# Mutations in a minibinder against a nuclear transport factor 2 family protein

The target was a nuclear transport factor 2 family protein from Actinomycetes, or possibly one domain of it.

Target sequence: MNLEERVLRLEAAELARGLLNTYSHVLDDPRPETVAALFAEDAVLTTPSASVRGRAEIQAWYEKAFAADPSRKRHFLVHPRVTWLGDFRVRVESSFLFTGRADRRSVIGWGDYDDVIAVGGEPKFVRKDIVPSLATDLAAGWAL

Starting binder sequence: GKVMTREEMVEFLKKKLREYAEEYKDDGEGDVDDEDIDEIAESTPAIMLFLYFGDEFFDDDDDDDDDDEERQENQQEFFRDLVKNYRNR

The two are predicted to dock like this:
């Protein structure tokens, strides 16, 4: 692999991690259109309950999610692992942790992201898979 | 329909947990009483409910949209994990 290809792959990885960091920031000041703008026009979002195709449909999904849980959250992206897929695409496997608060309640939760990001122009999610693991009120906890 | 409130989502989860507990009563994995179900449901953040039941909160016609086996399997695993994390058996 020549120097140009090595630099390209390093830049791709940095751009992809940057998009994930931006995603976490955007979730903490949640606006559906701002989150949806991070997705490609024909992107796919998957969750345990949905497979949503297209930027407009993804925007609608985030609008519903933010309405369903308007609690104030902080998201922390952890240990992204980047794999070069070719054609200016990378796969990123990462975890998220969030804390939240609402109505005198404190919450914590975590899970994983499995993403494909296009980096040939402005970085965009082509696919985002959200795989939640556990979340709970801190007063109850997850280990008794 | 409108977006369910947290209280409505919690009551939805209690209903689902009672159904789970009844279905798996003889397995030991569904051995939770009504007080346990209340505590589990009230300690579960609304975003988790949305991630596992999303359209069921916003669709007031027929929530029996059962052509998605993966969603139903994810929901069953969710209930199993909630019960196990709440109580060791």
């Amino acid at each position: 692999m020549n120097l140009e290809e090595r630099v390209l792959r390093l830049e791709a990885a940095e751009l992809a991690r940057g998009l994930l960091n931006t995603y976490s920031h955007v979730l903490d000041d949640p606006r559906p259109e701002t989150v949806a703008a991070l997705f490609a026009e024909d992107a796919v979002l998957t969750t345990p309950s949905a497979s949503v195709r297209g930027r407009a449909e993804i925007q609608a999904w985030y609008e519903k999610a933010f309405a369903a849980d308007p609690s104030r959250k902080r998201h922390f992206l952890v240990h992204p692992r980047v794999t070069w897929l070719g054609d200016f695409r990378v796969r990123v496997e990462s975890s998220f942790l969030f804390t939240g608060r609402a109505d005198r309640r404190s919450v914590i939760g975590w899970g994983d992201y499995d993403d494909v990001i296009a980096v040939g122009g402005e970085p965009k999610f082509v696919r985002k898979d959200i795989v939640p693991s556990l979340a709970t009120d801190l007063a109850a906890g997850w280990a008794l | 329909g409108k977006v369910m409130t947290r209280e409505e989502m919690v009551e939805f989860l209690k209903k689902k947990l009672r159904e789970y507990a009844e279905e798996y009563k003889d397995d030991g994995e569904g051995d939770v009483d009504d007080e346990d179900i209340d505590e589990i449901a009230e300690s579960t953040p609304a975003i988790m409910l949305f991630l596992y039941f999303g359209d069921e909160f916003f669709d007031d016609d027929d929530d029996d949209d059962d052509d998605d086996e993966e969603r139903q399997e994810n929901q069953q695993e969710f209930f199993r994990d909630l019960v196990k994390n709440y109580r060791n058996r």

All structures and binding changes described here were computed from predicted interfaces rather than measured.

1. The variant with phenylalanine in place of Tyr52 and Tyr86, and aspartate in place of Asn85, was predicted to bind less well than the starting design, which remained the running best. Residue 52 still lay against the target's Pro48 and Pro132, residue 85 still met Leu134, and residue 86 stayed peripheral. These largely unchanged contacts did not explain the loss.

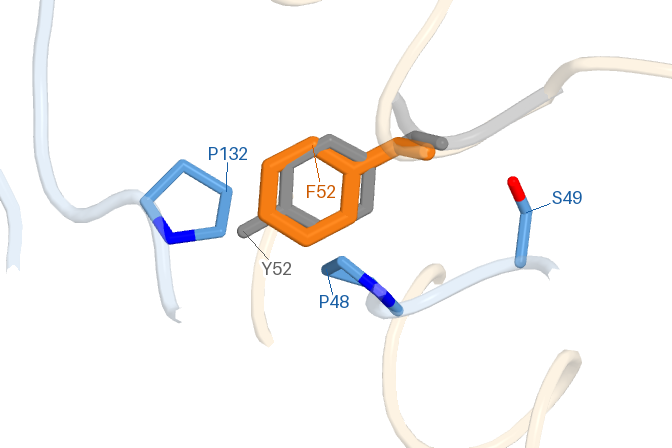
Phenylalanine (orange) in place of Tyr52 (gray), with the target's Pro48, Ser49 and Pro132 (blue). Here and below, any dashes link polar atoms that lie close in one sampled model; the discussion ignores those that don't recur across predictions.

2. With serine in place of Ala46, isoleucine in place of Arg71 and valine in place of Lys84, the binder performed better in the model and became the running best. Residues 46 and 71 kept their target partners, Asp69 and Ser49, while residue 84 made no lasting contact. The binder's Val3 newly reached the target's Ala68, but no single mutation could be credited.

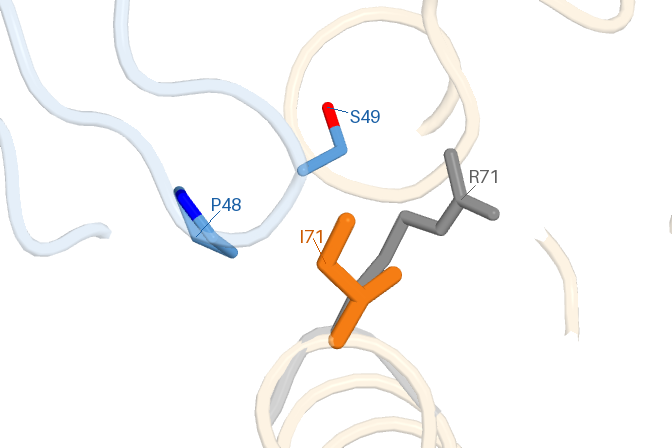
Isoleucine in place of Arg71, with the target's Pro48 and Ser49.

3. According to the model, glycine in place of Ser46, lysine in place of Ile47 and tryptophan in place of Arg89 greatly decreased binding and were discarded. No reliable complex was predicted. Ile47 had rested against the target's Asp69, Lys73 and Phe98, so a charge there may have been poorly accommodated, although glycine could also have loosened the binder's third helix.

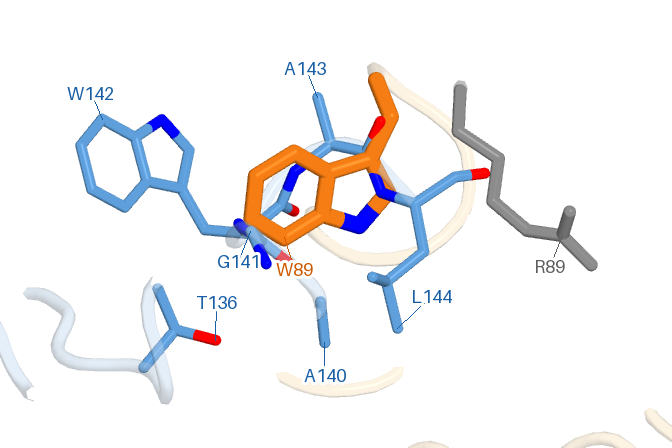
Tryptophan in place of Arg89, overlaid on the earlier design's pose, with the target's Trp142, Ala143 and Leu144.

4. Predicted binding improved with asparagine in place of Tyr24 and aspartate in place of Glu39, and both were carried forward. Neither position touched the target consistently, before or after. The binder's Arg89 gained contact with the target's Trp142, but any benefit was presumably indirect.

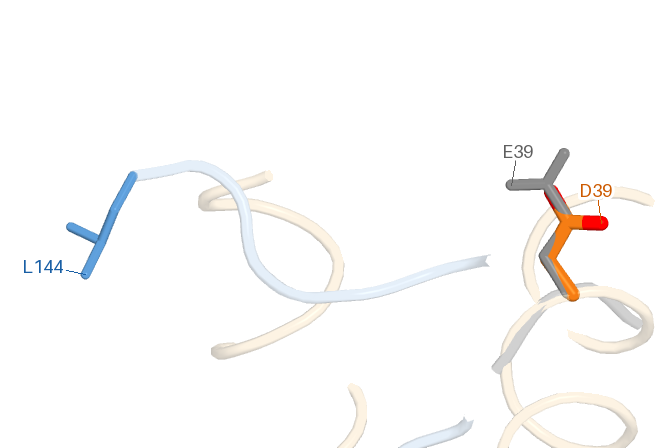
Aspartate in place of Glu39, with the target's Leu144.

5. Modeling suggested that, with arginine in place of Val3 and leucine in place of Phe50, the binder lost much affinity, so the running best stood. Phe50 had spanned the target's helical residues Trp61, Lys64, Ala65 and Ala68, whereas the smaller leucine reached only Trp61 and Ala65. Arg3 hydrogen-bonded to the backbone of Ala67 but lost Ala68. Thinner coverage of this helix was a plausible cause.

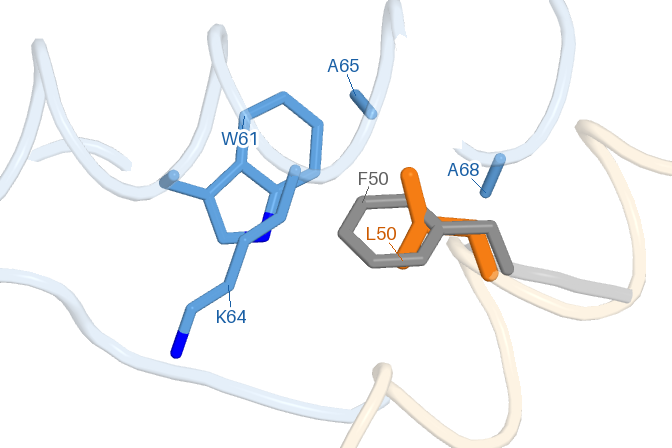
Leucine in place of Phe50, with the target's Trp61, Lys64, Ala65 and Ala68.

6. Glutamate in place of Val3, with methionine in place of Tyr52 and Asn85, was predicted to leave the binder far less able to bind, and was rejected. Glu3 lost the target's Ala68, and Met52 lost Pro132, a proline that an aromatic ring can cover well. The binder's Leu51 also lost its backbone pairing with the target's Ser49. Closer contact of Met85 with Leu134 and Trp142 apparently did not compensate.

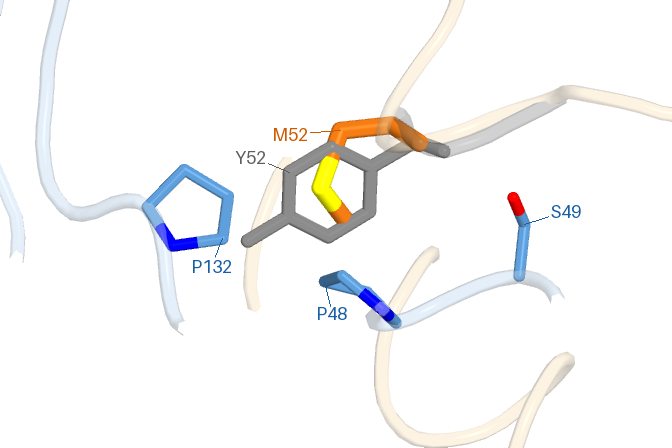
Methionine in place of Tyr52, with the target's Pro48, Ser49 and Pro132.

7. The form with tyrosine in place of both Glu42 and Asn85 performed worse in the model than the running best and was dropped. Residue 42 lost a marginal contact with the target's Asp137, while Tyr85 settled against Leu134 and Trp142, which asparagine had only grazed. The contacts offered no clear reason for the decline.

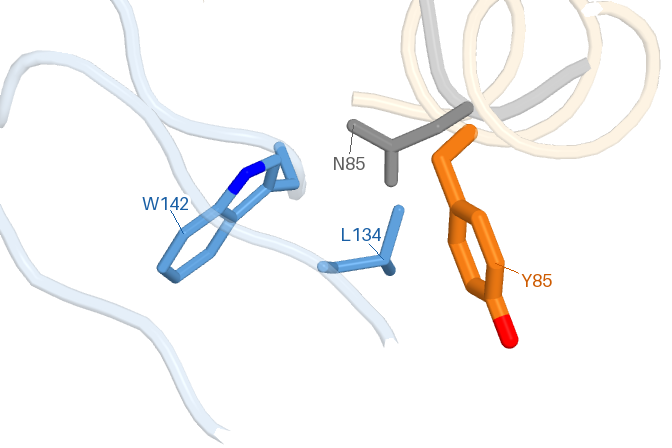
Tyrosine in place of Asn85, with the target's Leu134 and Trp142.

8. According to the model, methionine in place of Ile71 and tyrosine in place of Asn74 sharply decreased binding, and neither was kept. Met71 no longer held the target's Ser49. Tyr74 lay against Pro48 and Ser49 but lacked the hydrogen bond from asparagine to the Pro48 backbone. This target loop may have needed a short polar partner more than added bulk.

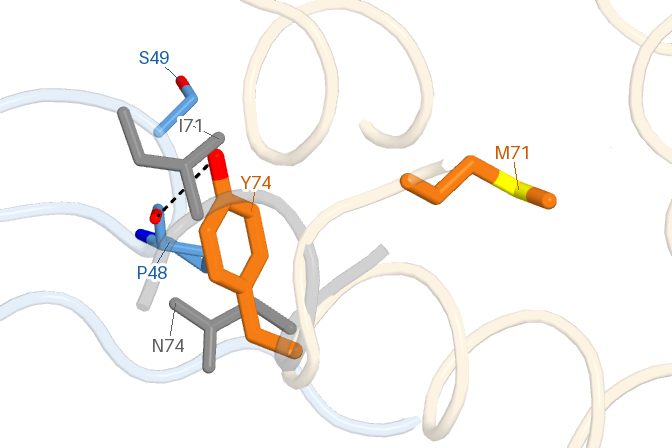
Tyrosine in place of Asn74 and methionine in place of Ile71, with the target's Pro48 and Ser49.

9. Predicted binding deteriorated greatly with lysine in place of Arg6 and leucine in place of Met48 and Phe53, leaving the running best unchanged. Residue 6 no longer sat near the like-charged Arg105 of the target, and residue 53 still only brushed Ser49. Leu48 kept the target's Pro132 and Ala135 but lost Leu134, perhaps for want of methionine's reach. The binder's Phe58 also lost the target's Lys64 and Ala67, and new contacts from Tyr52 and Asp55 did not rescue the variant.

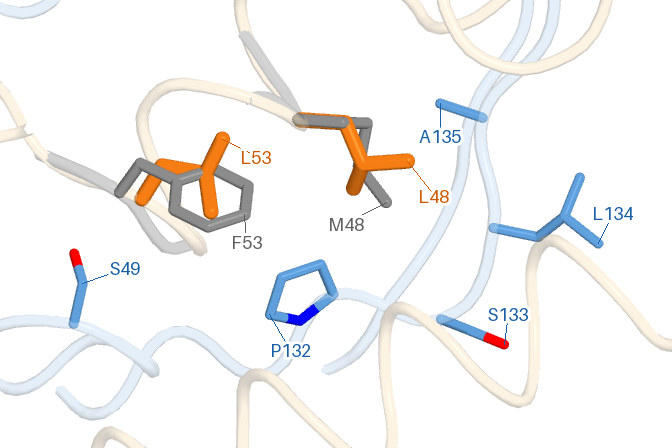
Leucine in place of Met48 and Phe53, with the target's Ser49, Pro132, Leu134 and Ala135.

10. Modeling suggested that, with glutamine in place of Arg6 and histidine in place of Glu42, the binder lost considerable affinity, and the pair was set aside. Both new residues only grazed the target's Arg105. Although a like-charge pairing was removed, the binder's Ile47 lost the target's Lys73 and Phe98, and Val3 lost Ala68, suggesting a less favorable seating overall.

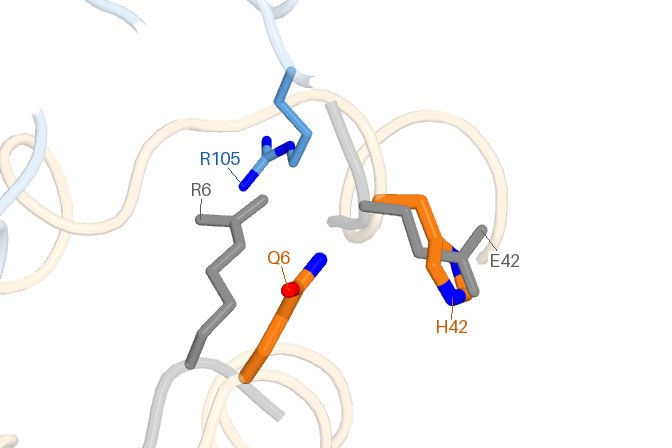
Histidine in place of Glu42 and glutamine in place of Arg6, with the target's Arg105.

11. Tyrosine in place of both Val3 and Ser43 was expected to leave the binder less able to bind, and was not retained. Tyr43 preserved the backbone hydrogen bond to the target's Asp137 and added packing against Asp137 and Ala140. Tyr3 traded the target's Ala68 for Lys64, and the binder's Phe58 lost Ala67, so the large ring may have fitted this helix poorly.

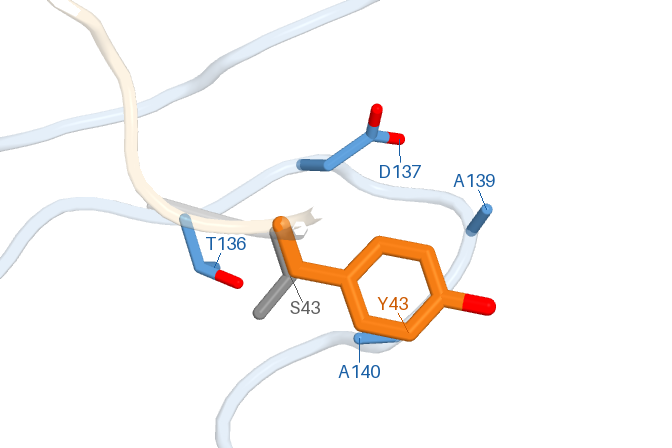
Tyrosine in place of Ser43, with the target's Asp137 and Ala140.

12. The form with histidine in place of Arg6 and proline in place of Phe53 performed far worse in the model and was discarded. No dependable binding arrangement emerged. Phe53 had hardly touched the target, but proline lacks a backbone amide hydrogen and may have distorted the helix carrying the binder's Phe50, Leu51 and Tyr52. A cost from replacing Arg6 was also possible.

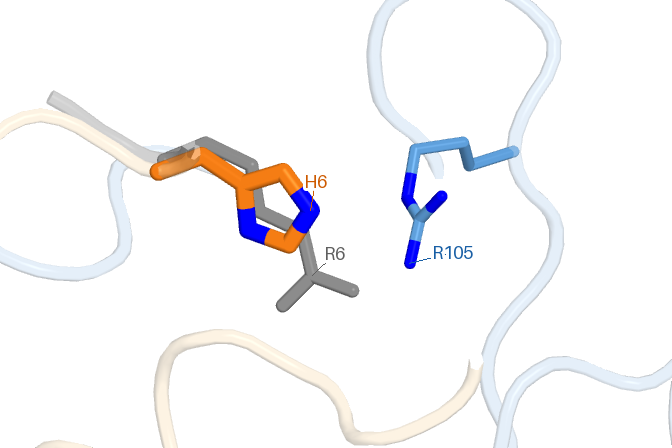
Histidine in place of Arg6, with the target's Arg105.

13. According to the model, lysine in place of both Met48 and Arg89 greatly decreased binding, so the running best was retained. The complex could not be placed with confidence. Met48 had covered the target's nonpolar Pro132, Leu134 and Ala135, where burying a charge would probably be costly. Arg89 had touched Trp142 and hydrogen-bonded to the Gly141 backbone, so its replacement may have contributed.

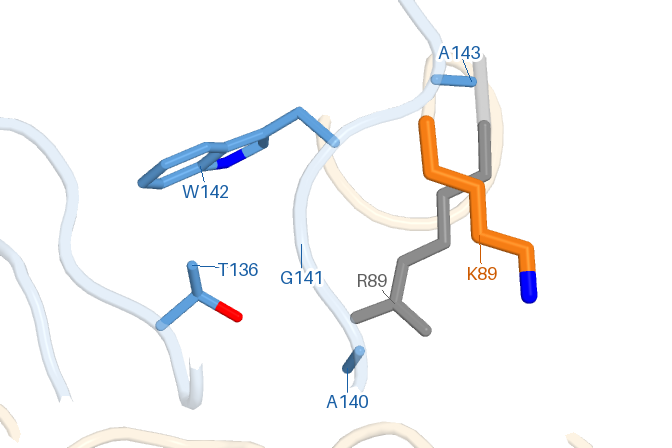
Lysine in place of Arg89, overlaid on the earlier design's pose, with the target's Gly141 and Trp142.

14. Predicted binding fell steeply with valine in place of Leu51 and glutamine in place of Phe58, and both were rejected. Val51 kept the hydrogen bonds to the target's Ser49 and the contacts with Trp61 and Pro132, but exchanged Thr47 for Pro48. Polar Gln58 gave up all the packing that phenylalanine had made against Lys64, Ala67 and Ala68, which was the more conspicuous loss.

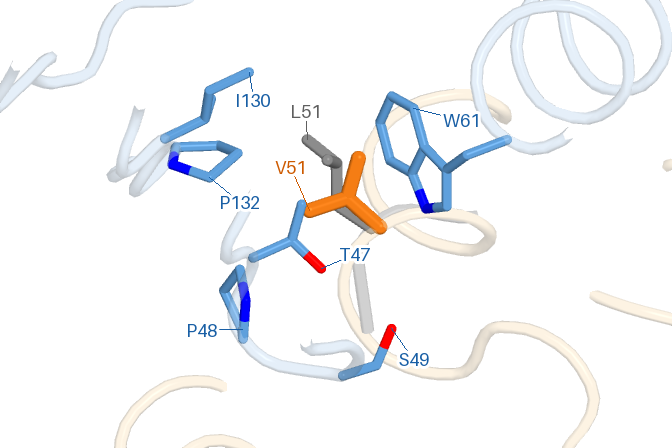
Valine in place of Leu51, with the target's Thr47, Pro48, Ser49, Trp61 and Pro132.

15. Modeling suggested that, with tyrosine in place of Phe58 and lysine in place of Asp61, the binder lost affinity, and the variant was dropped. Tyr58 stayed against the target's Lys64 and hydrogen-bonded to its backbone, but left Ala67 and Ala68. The charge reversal at binder position 61 removed a salt bridge to the same lysine. Either change could have accounted for the result.

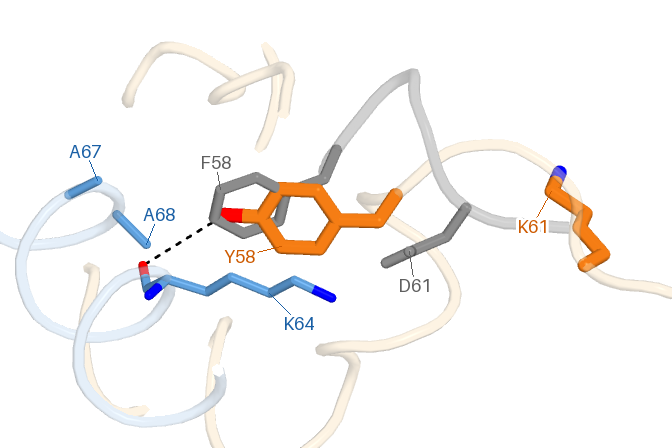
Tyrosine in place of Phe58 and lysine in place of Asp61, with the target's Lys64, Ala67 and Ala68.

16. Proline in place of Val3 and leucine in place of Phe57 were predicted to leave the binder better able to bind, and both were adopted. Unlike arginine, glutamate or tyrosine, Pro3 kept contact with both Ala67 and Ala68 of the target, and it may have stiffened its own loop. Residue 57 made no persistent contact in either form, so the source of the gain remained uncertain.

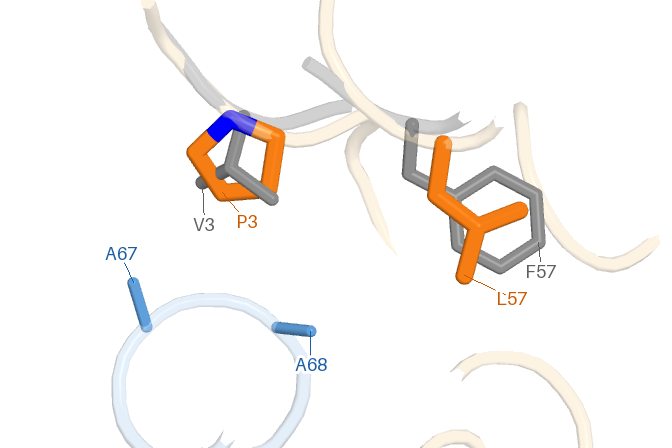
Proline in place of Val3 and leucine in place of Phe57, with the target's Ala67 and Ala68.

The design from trial 16 was the overall best and was predicted to bind far better than the starting design. It carried Pro3, Asn24, Asp39, Ser46, Leu57, Ile71 and Val84.

Final binder sequence: GKPMTREEMVEFLKKKLREYAEENKDDGEGDVDDEDIDDIAESTPSIMLFLYFGDELFDDDDDDDDDDEEIQENQQEFFRDLVVNYRNR

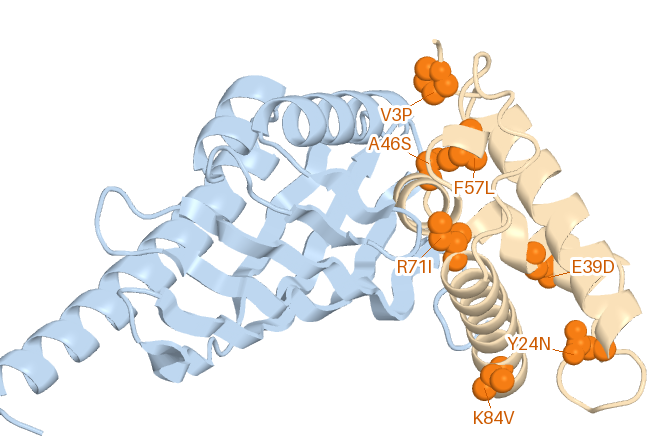
The final complex, with the target in pale blue, the binder in pale orange and side chains that differ from the start as orange spheres.

Although mutations were never tested singly, the predictions favored preserving the nonpolar and aromatic face of the binder's third helix. This placed Ile47 against the target's Lys73 and Phe98, Met48 across Pro132, Leu134 and Ala135, Phe50 on Trp61 and its helix, Leu51 against Thr47, Trp61 and Pro132, and Tyr52 over Pro48 and Pro132. Around this core, they favored a compact nonpolar residue at binder position 3, phenylalanine at 58 and an acidic side chain near the target's Lys64. Hydrogen bonds from the binder's Ser43, Ile47, Leu51 and Asn74 to the target's Asp137, Asp69, Ser49 and Pro48, respectively, completed the interface.

The predictions disfavored variants with lysine at binder position 47 or 48, leucine at 48 or 50, valine at 51, proline at 53, or bulky or charged residues at 3. Every variant replacing Arg6 or Asn85 also fared worse, even though Arg6 lay near a like charge. The predicted gains all came from mutations at the edge of the interface or away from it, with the core left intact.